# Side-chain substitutions in a minibinder against uclacyanin-3

A loop phenylalanine was the most distinctive residue of the site targeted on the phytocyanin domain of Arabidopsis thaliana uclacyanin-3. Apart from a leucine and a proline, the surrounding loops offered mostly polar side chains.

Target sequence: ATFKVGDISGWTSNLDYTVWLTGKTFRVGDTLEFVYGLSHSVSVVDKAGYDNCDSSGATQNFADGDTKIDLTTVGTMHFLCPTFGHCKNGMKLAVPVLA

Starting binder, a helical protein of 94 residues: SEEEKEFKEIAEVILELVFNDFPNDPEMLELFLKYFKGDPELIKLMIEIATKIMNGELTAENVAKWVKENGKVELMRKFSKKLKKFLKFLRSLQ

All structures and outcomes were computational predictions, and none was tested experimentally. Each trial modified the best design so far, termed the working design, and was compared with it.

Initially, binder helix 1 lay against target Leu38 and formed hydrogen bonds to Ser13, Ser39, His40 and His86. Helices 2 and 5 both contacted target Phe84, and helix 5 also reached Leu38, Ser39 and Thr83.

## 1. Glu16Tyr

Tyrosine replaced binder Glu16, a helix 1 residue hydrogen-bonded to target Ser39 and His40. The substitution was predicted to destabilize the complex and was discarded. The variant could not be placed reliably on the target, perhaps because a bulky, neutral ring could not reproduce the carboxylate's hydrogen bonds.

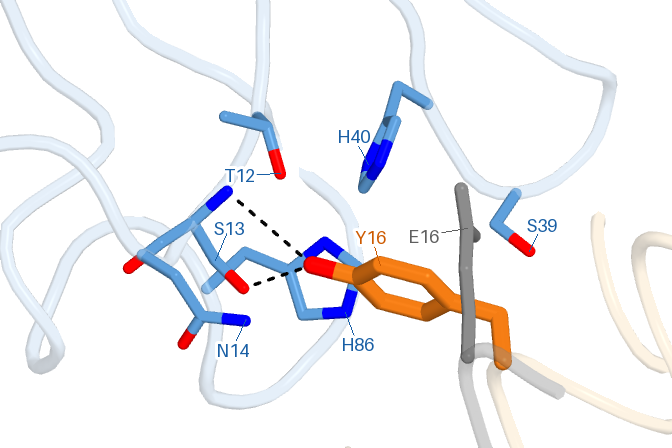
Glu16Tyr, with the old side chain in gray, the new one in orange, and target residues including Ser13, Ser39, His40 and His86 in blue. These views use one predicted model apiece and draw its polar contacts as dashes; the description keeps to bonds found in a majority of the models.

## 2. Leu31Phe, Lys34Glu and Leu75Lys

Of these binder residues, Leu31 in helix 2 rested against target Phe84, whereas Lys34 (helix 2) and Leu75 (helix 5) had no consistent partner. Predicted stability was essentially unchanged, so the starting design was retained. Phe31 still met Phe84, suggesting that either hydrophobic side chain could serve. Elsewhere, gains such as a salt bridge from binder Asp25 to target Lys88 may have offset the lost contacts between binder Gln94 and target Ser55.

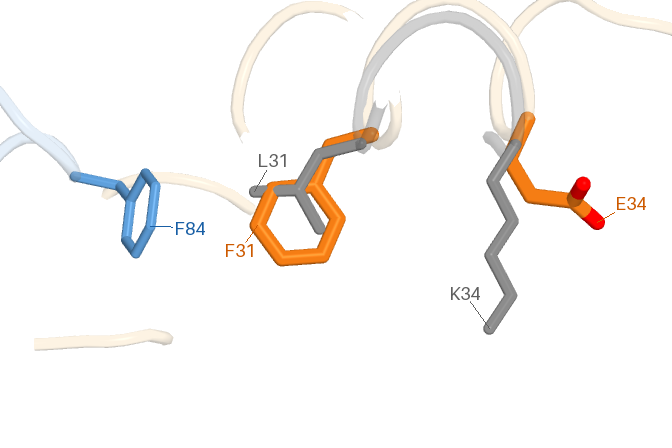
Leu31Phe and Lys34Glu, shown with target Phe84.

## 3. Met28Glu

Binder Met28, in helix 2, only grazed target Phe84 and His86. Glutamate at this position was predicted to destabilize the complex severely and was rejected. No dependable binding arrangement emerged. A likely explanation was the cost of stripping water from a charged group beside the phenylalanine ring.

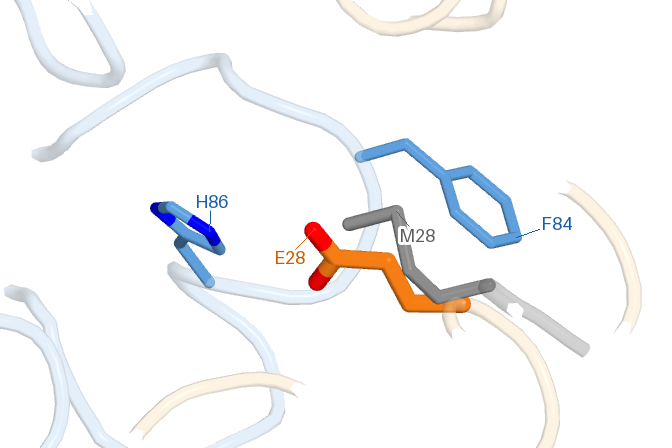
Met28Glu, shown with target Phe84 and His86.

## 4. Asp21Leu and Leu87Gln

Binder Asp21 (helix 1) formed a hydrogen bond to target His86, and Leu87 (helix 5) lay against target Leu38 and Ser39. A large destabilization was predicted when both were replaced, and the pair was dropped. The binder's placement became uncertain. Losing a hydrogen-bonding group or making a hydrophobic contact polar could each have been responsible.

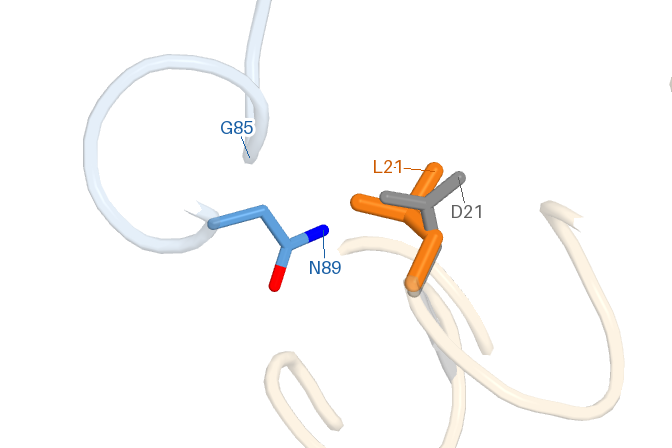
Asp21Leu with target Gly85 and Asn89, the earlier binder superimposed on the new pose.

## 5. Met28His

Histidine was next placed at binder position 28, where methionine lightly contacted target Phe84 and His86. It was predicted to destabilize the complex greatly, so methionine stayed. No reliable contacts could be assigned. Taken with trial 3, this suggested that the position tolerated polar side chains poorly, whether or not they were negatively charged.

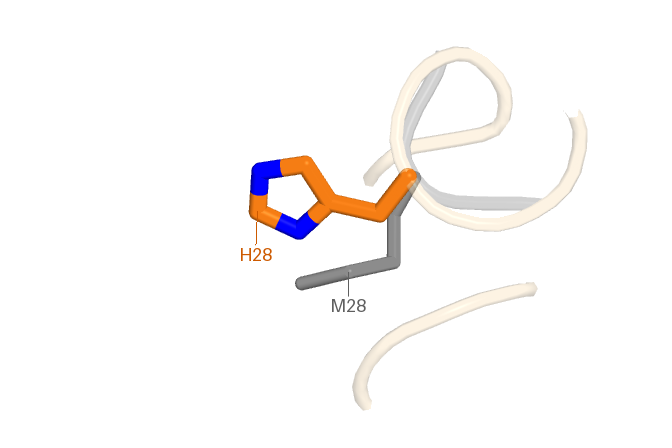
Met28His, with the earlier binder superimposed on the new pose.

## 6. Glu9Leu, Asn62Glu and Ser80Ala

Binder Glu9 (helix 1) leaned on target Leu38, while Asn62 (a loop) and Ser80 (helix 5) made no persistent target contact. The three substitutions left predicted stability about the same and were not adopted. Leu9 kept the Leu38 contact. Binder Met28 settled against target Phe84, among other gains, but Gln94 lost its hold on target Ser55, so these shifts may have cancelled.

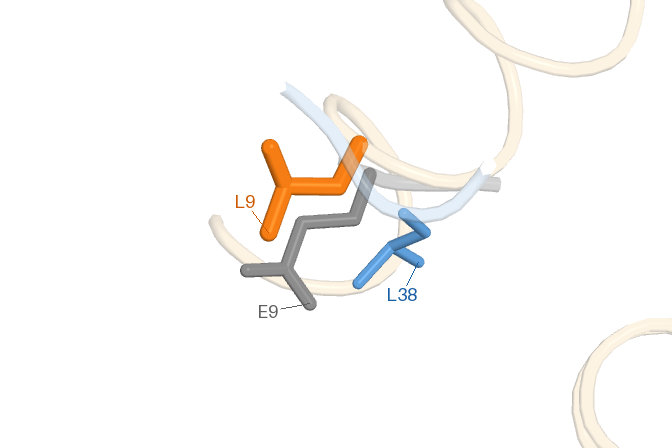
Glu9Leu, shown with target Leu38.

## 7. Glu9Gln, Met28Val and Arg91Lys

This trial altered three binder helices. Glu9 contacted target Leu38, Met28 skimmed Phe84 and His86, and Arg91 (helix 5) made only marginal contact with Ser41, Ala63, Pro82 and Thr83. The combination was predicted to stabilize the complex and became the working design.

Lys91 formed hydrogen bonds to the backbone of target Leu38 and His40 and rested against His40 and Thr83. Val28 packed against target Phe84, Gln9 stayed on Leu38, and binder Asp25 gained a salt bridge to target Lys88. Both the backbone bonds and the firmer hydrophobic contact plausibly helped, although this trial could not apportion the gain.

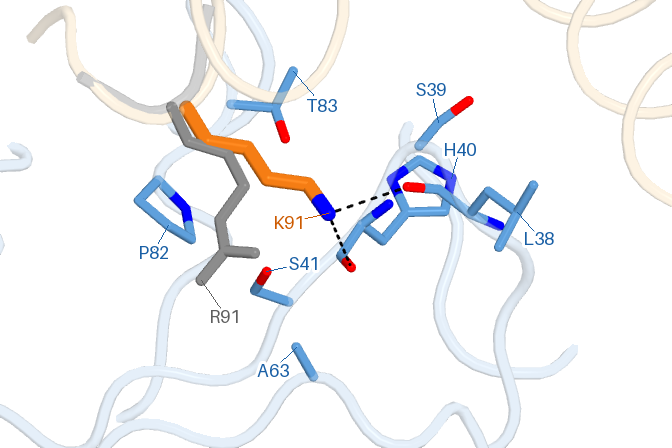
Arg91Lys, shown with target residues including Leu38, His40, Ser41 and Thr83.

## 8. Lys91Arg

Binder Lys91, bonded to the backbone of target Leu38 and His40, was returned to arginine on its own. The reversal was predicted to destabilize the complex, and lysine was kept. Arg91 preserved both hydrogen bonds but no longer packed against His40, and binder Val28 lost target Phe84. New contacts elsewhere, including a salt bridge from binder Glu27 to target Lys88, apparently did not compensate. Lysine's compact ammonium group probably fitted between the loops better than the broad guanidinium group.

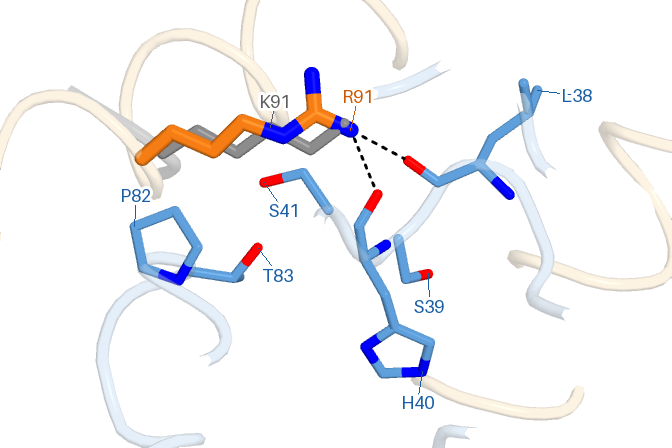
Lys91Arg, shown with target residues including Leu38, His40, Pro82 and Thr83.

## 9. Gln9Phe and Asn24Tyr

Aromatic rings replaced two residues of binder helix 1: Gln9, which touched target Leu38, and Asn24, which had no regular partner. The prediction was a strongly destabilized complex, and neither substitution was carried forward. Without a trustworthy pose, contacts could not explain the result, though either ring may have crowded the interface.

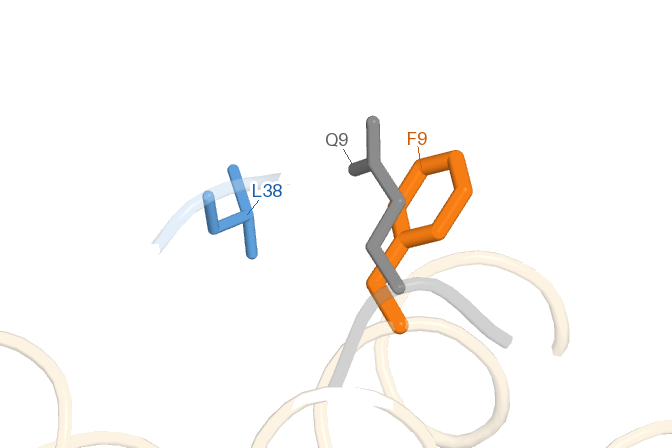
Gln9Phe, shown with target Leu38.

## 10. Val13Ala and Asn24Lys

In binder helix 1, Val13, which lay against target Leu38, became alanine, and the unengaged Asn24 became lysine. Together they were predicted to stabilize the complex, and both entered the working design.

Lys24 formed a hydrogen bond to target Asn14. Ala13 only brushed Leu38 and Ser39, but binder Ile10 now reached Leu38. Binder Glu16 traded its hydrogen bond to target His40 for one to Ser13, while the Asp25 salt bridge and the packing of binder Leu90 against target Phe84 were lost. The smaller alanine may have let the helix resettle, and the longer lysine may have extended its reach, but neither was tested alone.

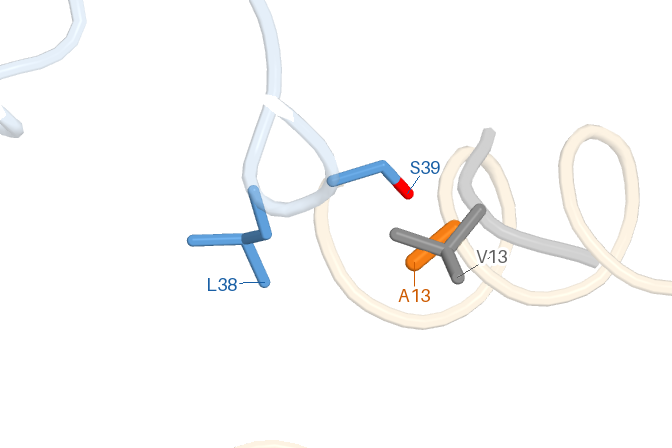
Val13Ala, shown with target Leu38 and Ser39.

## 11. Gln9Leu

Leucine replaced binder Gln9 beside target Leu38. A slight stabilization of the complex was predicted, and the substitution was carried forward. The contacts were unchanged, so the gain perhaps came from a better hydrophobic match with Leu38. So modest an effect was compatible with trial 6, where leucine and two other substitutions made no clear difference.

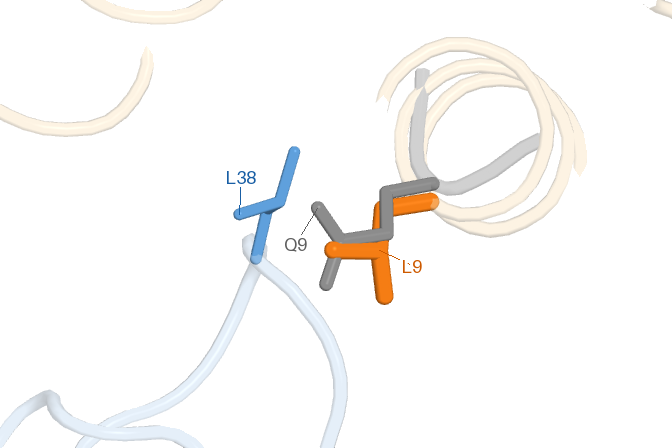
Gln9Leu, shown with target Leu38.

## 12. Lys91Arg

Binder Lys91 now packed against target His40, Ser41 and Thr83 while bonding to the Leu38 and His40 backbone. Arginine was again predicted to destabilize the complex and was rejected. It kept only the Leu38 bond and the Thr83 contact, and binder Glu16 stopped packing against His40, although Gln94 gained contacts with target Pro82. This supported the inference that shape mattered here, since both residues carried a positive charge.

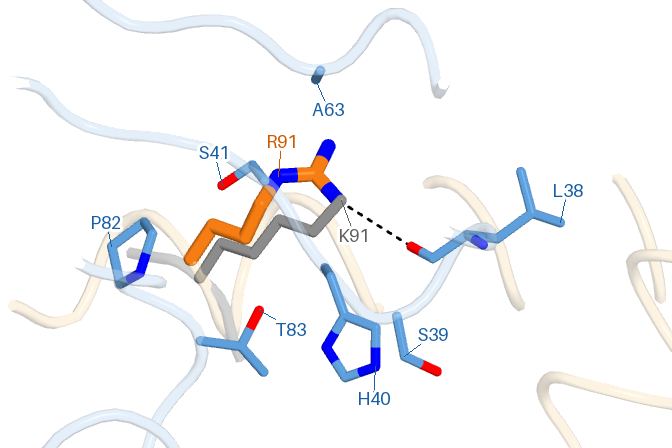
Lys91Arg, shown with target residues including Leu38, His40, Ser41 and Thr83.

## 13. Asp25Gln and Leu87Ser

Binder Asp25, in the loop after helix 1, formed a hydrogen bond to target Asn89, and Leu87 covered target Leu38 and Ser39. Replacing both was predicted to destabilize the complex sharply, so the working design stood. Gln25 lay against target Gly85, and Ser87 scarcely reached Leu38. Binder Leu9 and Ile10 also lost Leu38, which met binder Ala13 and Lys84 instead. Disruption of this hydrophobic cluster was a plausible cause, though the two substitutions were not separated.

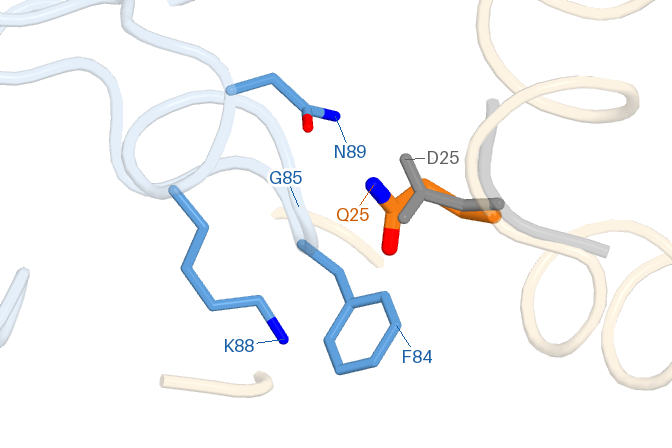
Asp25Gln, shown with target Phe84, Gly85, Lys88 and Asn89.

## 14. Asp25Ser

Binder Asp25, the partner of target Asn89, was changed to serine alone. The complex was predicted to be about as stable as before, and aspartate was retained. Ser25 made only glancing contact with Gly85 and Asn89, so the hydrogen bond appeared dispensable. This pointed toward Leu87Ser as the problem in trial 13, without excluding a cost from glutamine.

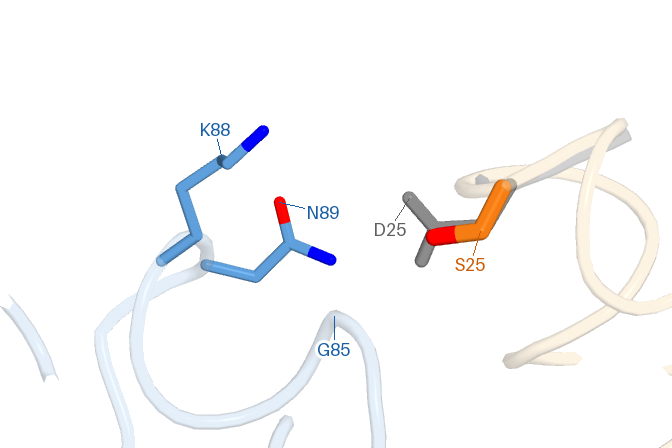
Asp25Ser, shown with target Gly85, Lys88 and Asn89.

## Final design and interface preferences

The best design came from trial 11 and carried Glu9Leu, Val13Ala, Asn24Lys, Met28Val and Arg91Lys. Its complex was predicted to be far more stable than the starting one, with a confidently modelled interface.

Final sequence: SEEEKEFKLIAEAILELVFNDFPKDPEVLELFLKYFKGDPELIKLMIEIATKIMNGELTAENVAKWVKENGKVELMRKFSKKLKKFLKFLKSLQ

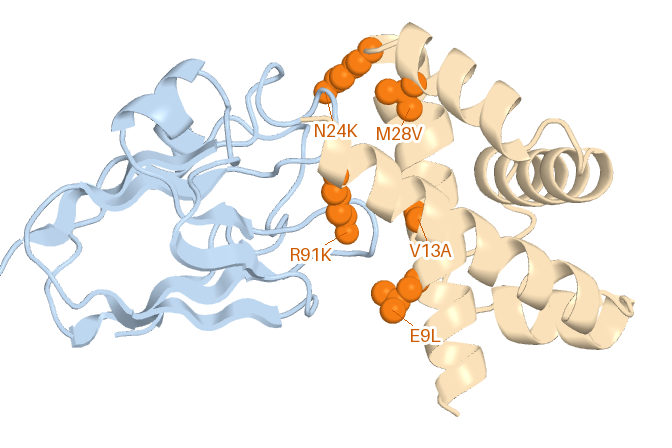
The final complex, with the target in pale blue, the binder in pale orange and side chains differing from the start as orange spheres.

The predictions favored hydrophobic cover for two target residues. Leu38 was met by binder Leu9, Ile10 and Leu87, with a small alanine nearby at position 13. Phe84 was met by binder Val28 and Leu93, along with Glu27, while Leu90 made a backbone-to-backbone hydrogen bond with it.

Polar binder residues completed the modelled interface. Glu16, Asn20 and Lys24 formed hydrogen bonds to target Ser13 in the final model, and Asp21 formed one to His86. The best-supported preference was for lysine over arginine at position 91, bonding to the backbone of target Leu38 and His40.

The predictions disfavored tyrosine at binder position 16 and glutamate or histidine at 28. On the weaker evidence of paired substitutions, they also argued against polar residues at 87, leucine at 21, and aromatic rings at 9 and 24.